Scientist: The target is the putative mRNA interferase YoeB from Bacteroidota: MEKYSVIILPEAQKDIRKISKSGDKSSLLKIEKMIVELAFHPYEGTGKPEKLKHNYSGYWSRRINKKDRLVYKVEEEIVTVFVVSALGHYEER

The starting binder is a nanobody: QVQLVESGGGLVQPGGSLRLSCAASGFTFSSYFMTWVRQAPGKGPEWIAVISTDGDSDRTDSTKGRFTISRDNAKNTLYLQMTSLKPEDTALYYCAKFDLFSEKDTLPYRGPGTQVTVSS

Co-folded model of the target and the binder:
Amino acid sequence: MEKYSVIILPEAQKDIRKISKSGDKSSLLKIEKMIVELAFHPYEGTGKPEKLKHNYSGYWSRRINKKDRLVYKVEEEIVTVFVVSALGHYEER
Amino acid sequence: QVQLVESGGGLVQPGGSLRLSCAASGFTFSSYFMTWVRQAPGKGPEWIAVISTDGDSDRTDSTKGRFTISRDNAKNTLYLQMTSLKPEDTALYYCAKFDLFSEKDTLPYRGPGTQVTVSS
């Protein structure tokens, strides 16, 4: 029920600007939907939210498109979500 | 100073239609994404729809296509067209200002809301 502050960190803003400049409107709109969802329910919603493992403990991701993920961290103590990146290096090898 | 003022709510019978408006002032409306959210008594907030600066939009599946968000940047006004209203749509509806590139909260401002009551 509680609204989270959502802060998009500088690297994620840079990533989002890249998506905007590429003309990928569907991905940009999906990001916008996700950001609103993070404010109200950060653990569920668009893009199949999943908790990251190993080197990303405590972080979550949601799929934007085939190659890019929105990566964020939920800080419950201060009721804040930090969006840390929006471009992914997706390696299939 | 950012102001968002909603209007157009009221009492309507099931199956009816309403058009909600959100009048914006104190910022460059055309430069910001906008969203509609509703909150029914005793429930958490539910986002309804979001619209980009040039009018591309998305909406929640839960309203099954009955609600359409739009904007008129020349009039600094956001709209929500509601059709086929049901009792479950009864809620306080409010708009919110969206800023992807803020150094602070991306969704810092909302209006006081307009009440929609769907009842016989």

Where do they meet?

Colleague: Numbering each chain sequentially, the binder's framework residues Val37, Pro45 and Trp47 cover target Lys33, Val36 and Phe40. CDR1 meets target Glu32, CDR2 reaches Lys25, and CDR3 spans Ile35, the Val6 strand and the Gln13 helix. All structures and binding changes here are computed, not measured.

Scientist: Binder Val50 grazes target Leu29 and Glu32, and binder Asp56 forms a salt bridge with target Lys25. Does V50I/D56L tend to improve or spoil binding?

Colleague: It greatly improves predicted binding and becomes the working design. Ile50 nestles against target Leu29, Glu32, Lys33 and Val36, and Leu56 against Lys25 and Leu29. Binder Trp47 and Asp58 gain contacts too. Broader packing may outweigh the lost bridge, though neither mutation is isolated.

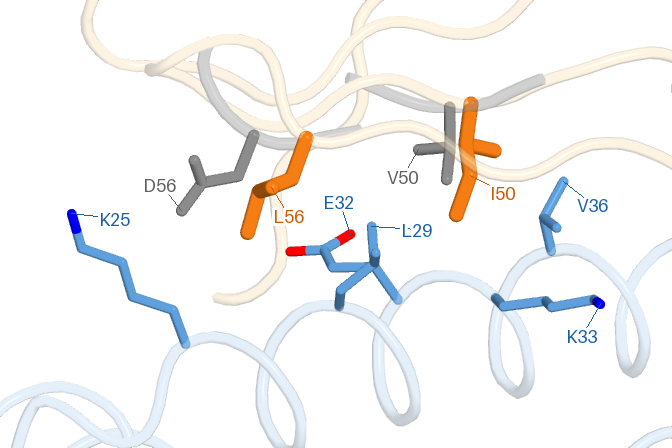
V50I/D56L near target Lys25, Leu29 and Val36, with old side chains gray, new ones orange and target residues blue. These views use one predicted model apiece and draw its polar contacts as dashes; the text counts only contacts that most of the models share.

Scientist: Binder Phe101 rests against target Gln13, Ile16 and Arg17, while Thr106 hydrogen-bonds to target Val6. With F101D/T106L, is the complex more or less stable?

Colleague: Far less stable, by prediction, with no reliable placement. Exchanging a ring for a charge beside nonpolar target Ile16 may contribute.

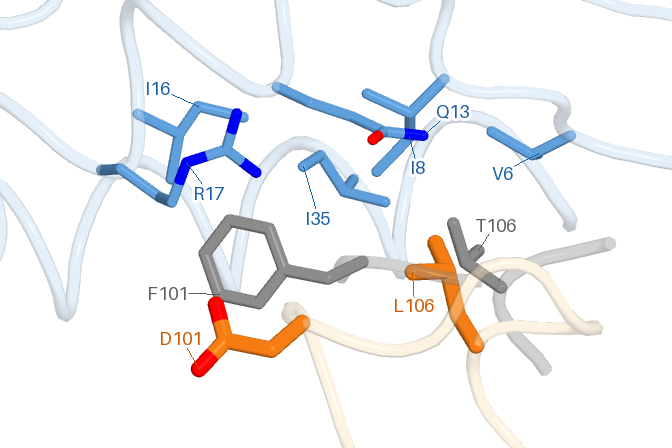
F101D/T106L near target Val6, Ile8 and Ile16.

Scientist: Binder Ile50 and Asp58 both contact target Lys33, the latter through a salt bridge, and Leu100 touches target Ile8 and Glu32. Is the binder worse after I50K/D58W/L100Y?

Colleague: Yes, it is predicted to bind far worse, and its position is uncertain. Adding positive charge near target Lys33 while removing its acidic partner is a plausible cause.

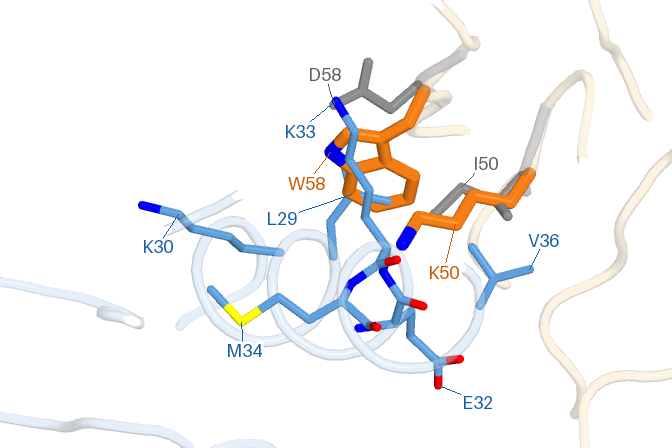
I50K/D58W laid onto the earlier pose, near target Leu29, Lys33 and Val36.

Scientist: Binder Phe101 covers target Ile16, while Lys104 skims target Val6 and Ile7. Tell me plainly whether F101Q/K104F helps or harms.

Colleague: It harms predicted binding. Gln101 loses target Ile16, Phe104 stays peripheral, and binder Ile50 loses some packing. Glutamine probably covers the helix less well than a ring.

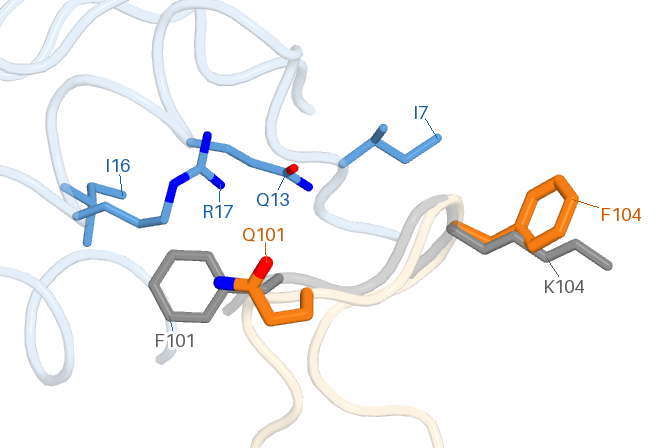
F101Q/K104F near target Ile7, Gln13 and Ile16.

Scientist: Binder Ile50 and Phe101 lean on their target helices, and Thr53 has no lasting contact. What does I50V/T53K/F101Y do to affinity?

Colleague: It raises predicted affinity, giving a new working design. Tyr101 keeps the ring's contacts, Val50 retains only target Lys33, and Lys53 finds no steady partner. The contacts don't explain the gain.

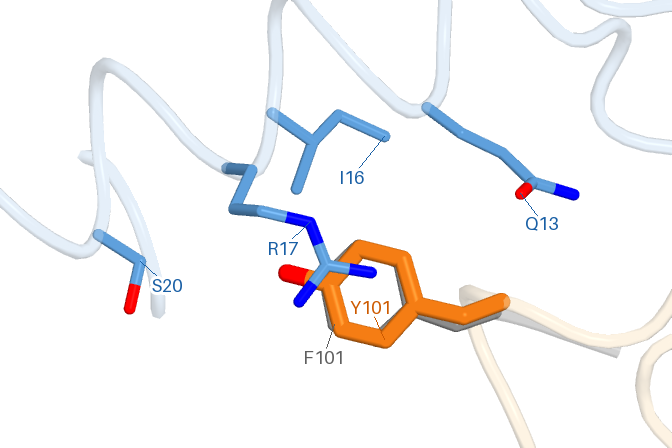
F101Y near target Gln13, Ile16, Arg17 and Ser20.

Scientist: Binder Leu56 touches target Lys25, while Glu103 and Lys104 brush target Ile7. L56M/E103M/K104Y would impair recognition. True?

Colleague: True, as modelled. Met56 adds target Leu29, while Met103 and Tyr104 remain marginal. Leaving hydrophobic groups exposed where charges sat may be the cost.

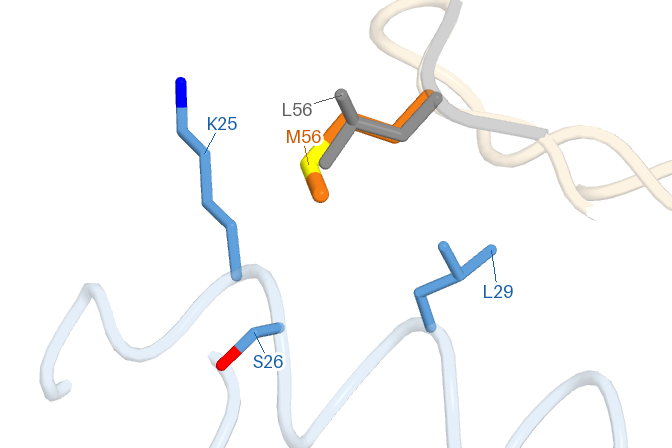
L56M near target Lys25, Ser26 and Leu29.

Scientist: Binder Phe33 meets target Glu32, Ser52 grazes target Leu29 and Glu32, and Leu107 touches target Lys3. Does F33Y/S52L/L107V improve or spoil binding?

Colleague: It badly spoils predicted binding, leaving no trustworthy arrangement. Leucine might crowd binder position 52, but the mutations can't be separated.

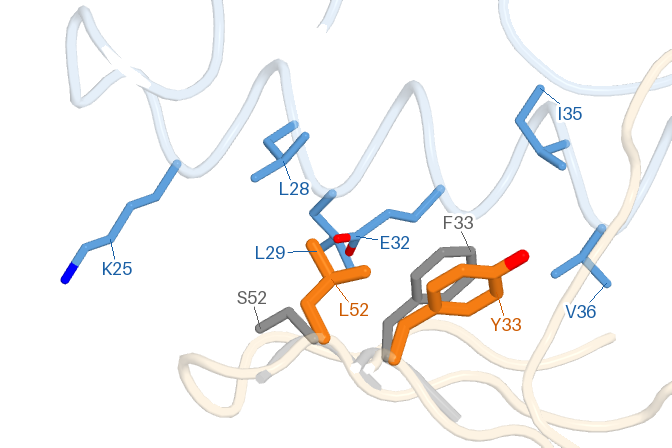
F33Y/S52L laid onto the earlier pose, near target Leu29 and Glu32.

Scientist: Take that lightly engaged Ser52 again, with binder Tyr101 over target Ile16. Would S52Y/Y101N make the complex more or less stable?

Colleague: Much less stable in the prediction, with no dependable contacts to read. Bulk at 52 and ring loss at 101 are both suspects.

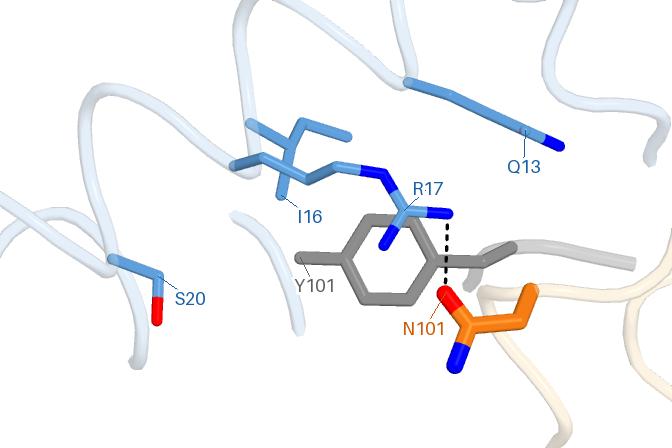
Y101N near target Gln13, Ile16 and Arg17.

Scientist: Binder Asp54, Asp58 and Asp105 form salt bridges with target Lys25, Lys33 and Lys3, respectively. Is D54N/D58Y/D105N worse than the working design?

Colleague: Yes, it is expected to bind far worse, and no clear docking emerges. Neutral replacements presumably forfeit the attraction to those lysines.

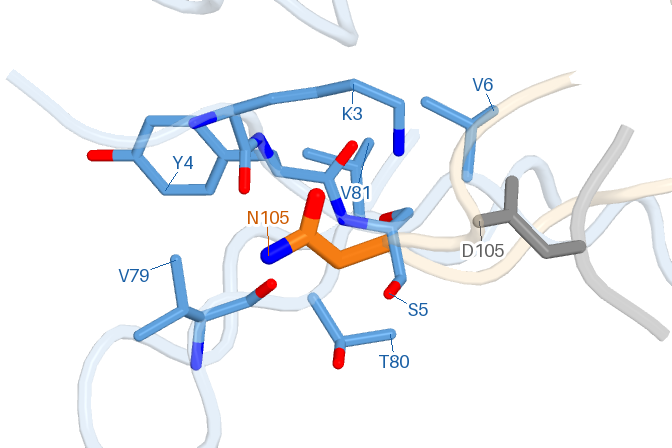
D105N laid onto the earlier pose, near target Lys3, Ser5 and Val6.

Scientist: Binder Tyr101 lies across target Gln13, Ile16 and Arg17. Does Y101L alone help or harm?

Colleague: It harms computed binding. Leucine keeps target Gln13 and Arg17 but misses Ile16, and binder Asp54 loses its salt bridge. Hydrophobicity alone seems insufficient without the ring's reach.

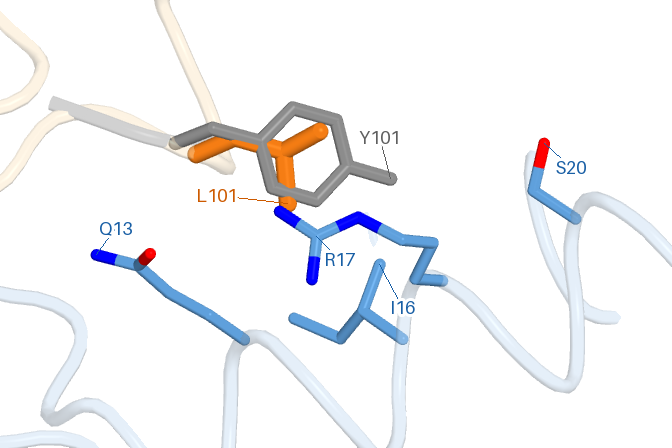
Y101L near target Gln13, Ile16 and Arg17.

Scientist: Binder Ser52 skims target Leu29 and Glu32, while Leu100 and Thr106 share target Ile8. What does S52G/L100I/T106L do to affinity?

Colleague: It reduces predicted affinity. The mutated positions keep their contacts, but binder Asp54 loses its salt bridge and Asp105 its hydrogen bond to target Val6. Those indirect losses may outweigh new packing elsewhere.

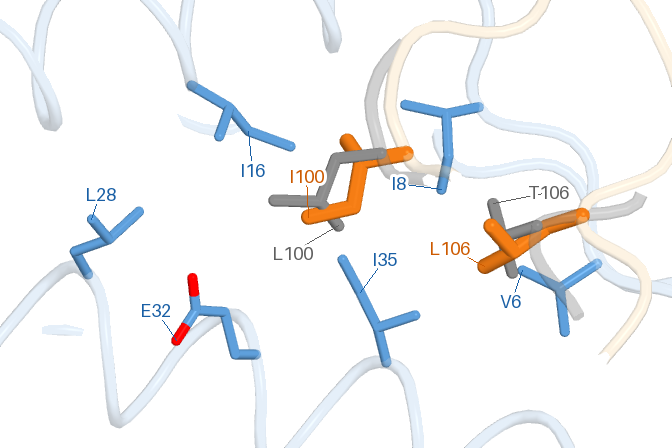
L100I/T106L near target Val6, Ile8 and Ile35.

Scientist: Binder Leu56 sits against target Lys25. Is it true that L56I would impair recognition?

Colleague: True, according to the prediction, although Ile56 keeps target Lys25 and adds Leu29. The contacts offer no explanation; touching more residues needn't help.

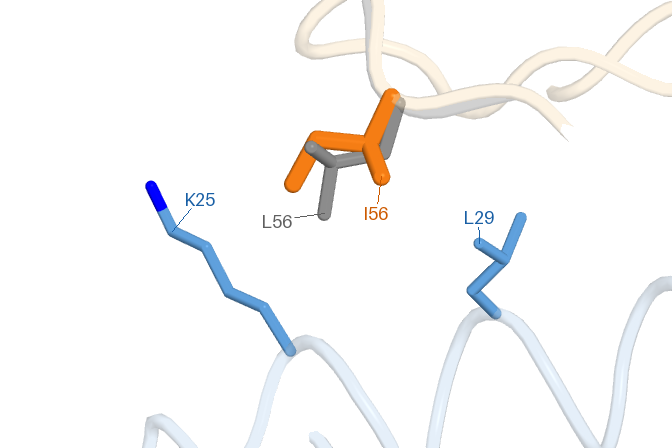
L56I near target Lys25 and Leu29.

Scientist: Binder Phe33 leans against target Glu32. Does F33M tend to improve or spoil binding?

Colleague: It seems to do neither, as modelled, so the working design stands. Methionine keeps that contact, suggesting an aromatic ring is dispensable here.

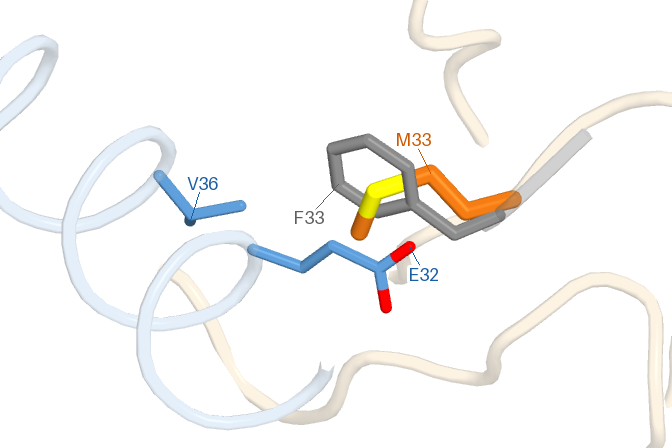
F33M near target Glu32 and Val36.

Scientist: Binder Phe33 and Leu56 touch target Glu32 and Lys25, respectively, and Asp105 engages target Lys3, Ser5 and Val6. With F33L/L56F/D105A, is the complex more or less stable?

Colleague: Its predicted stability falls sharply. Leu33 and Phe56 keep their partners. Ala105 makes a backbone hydrogen bond with target Val6, but the salt bridges from binder positions 105 and 54 vanish, which probably contributes.

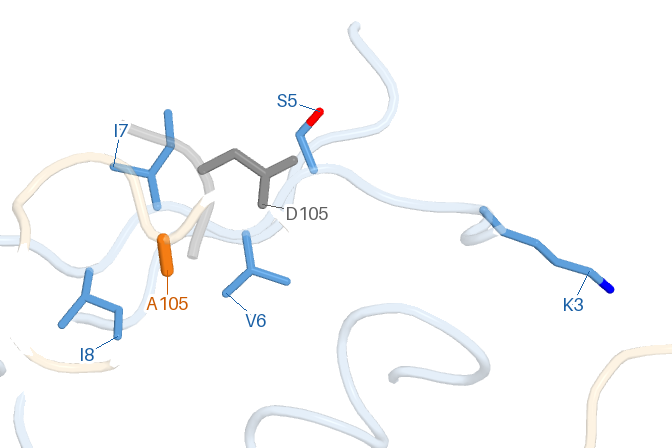
D105A near target Lys3, Val6 and Ile8.

Scientist: Binder Phe33 and Ser52 border target Glu32, and Tyr101 covers target Ile16. Is the binder worse after F33Y/S52H/Y101N?

Colleague: Yes, far worse by prediction, without a credible binding position. Enlarging 52 while removing the ring at 101 may again be responsible.

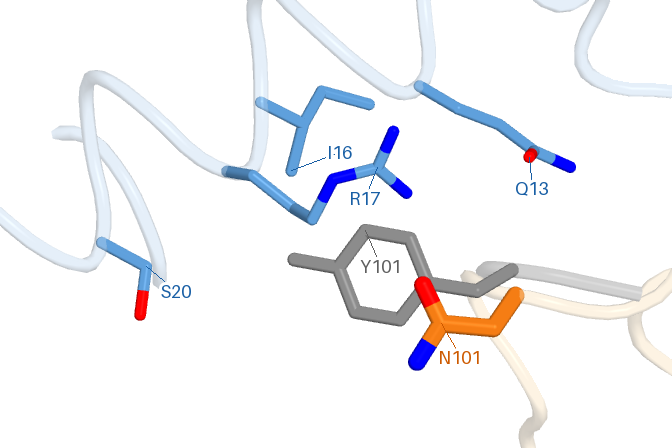
Y101N beside target Gln13, Ile16, Arg17 and Ser20.

Scientist: Binder Val50 touches target Lys33, Tyr101 target Ile16, and Thr106 target Val6 and Ile8. Plainly, does V50K/Y101D/T106L help or harm?

Colleague: It severely harms predicted binding, and the geometry is unresolved. Both new charges land on packing positions, where shedding their water is probably costly.

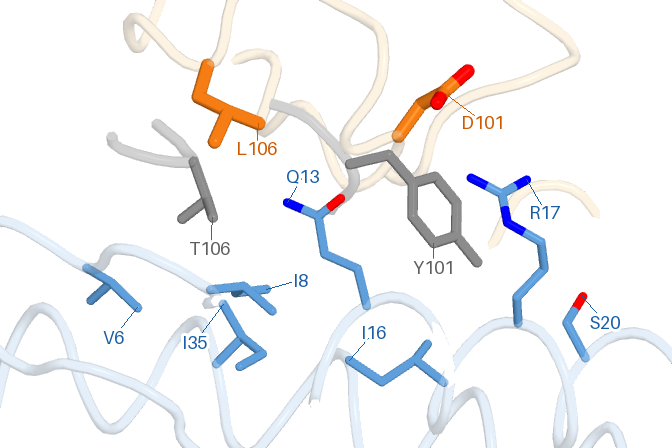
Y101D/T106L laid onto the earlier pose, near target Val6, Ile8 and Ile16.

Scientist: Binder Phe33 contacts target Glu32, and Thr106 pairs backbones with target Val6. What does F33K/T106V do to affinity?

Colleague: It greatly reduces expected affinity. Lys33 of the binder forms a salt bridge with target Glu32, and Val106 preserves the pairing, but binder Trp47 loses target Glu37, Phe40 and His41. The new bridge apparently can't compensate for a loosened framework.

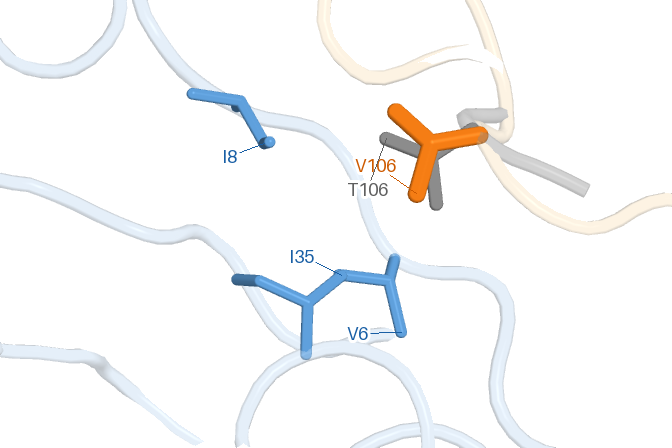
T106V near target Val6, Ile8 and Ile35.

Scientist: Staying with binder Phe33 against target Glu32, F33P would impair recognition. True?

Colleague: Not true; predicted recognition improves, and this becomes the working design. Pro33 retains target Glu32, which binder Val50 and Phe98 now also contact, though Leu100 loses target Ile35. The compact proline may let its neighbours settle closer.

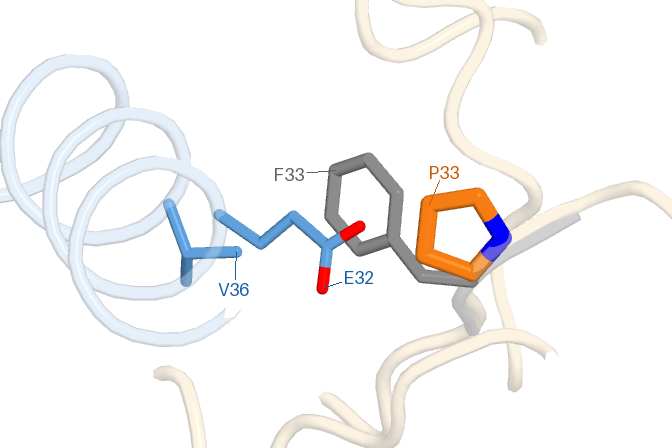
F33P near target Glu32 and Val36.

Scientist: Binder Leu100 touches target Ile8, Tyr101 covers target Ile16, and Asp105 pairs with target Lys3. Does L100I/Y101T/D105Q improve or spoil binding?

Colleague: It spoils predicted binding. Ile100 adds target Ile16 and Ile35, but Thr101 hardly reaches the helix, and Gln105 trades the salt bridge for a hydrogen bond to target Ser5. Losing ring and charge likely outweighs the gains.

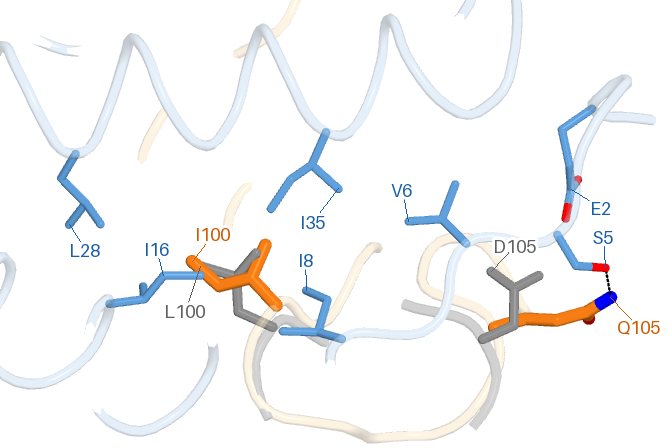
L100I/D105Q near target Ser5, Ile8, Ile16 and Ile35.

Scientist: Which design is best overall?

Colleague: The one carrying F33P/T53K/D56L/F101Y, which has a confidently modelled interface and is predicted to bind far better than the start: QVQLVESGGGLVQPGGSLRLSCAASGFTFSSYPMTWVRQAPGKGPEWIAVISKDGLSDRTDSTKGRFTISRDNAKNTLYLQMTSLKPEDTALYYCAKFDLYSEKDTLPYRGPGTQVTVSS

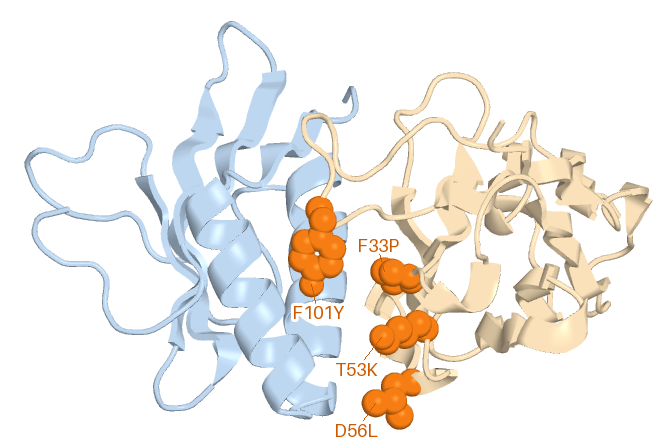
The whole final complex, target pale blue and binder pale orange, with side chains differing from the start as orange spheres.

Scientist: What does this target want from a binder?

Colleague: The predictions favor nonpolar coverage of target Ile35, Val36 and Phe40 by binder Val37, Pro45, Trp47, Val50 and Phe98. They favor an aromatic ring at binder 101 over target Ile16, compact proline at 33, and leucine at 56. Binder Asp58 and Asp105 complement target Lys33 and Lys3, while Leu100 and Thr106 hold the target strand through packing and hydrogen bonding.

They disfavor losing the ring at 101 or putting isoleucine at 56. Lysine at 50, bulk at 52, and replacing Asp58, Asp105 or Thr106 also look best avoided, though that evidence comes only from combined mutations.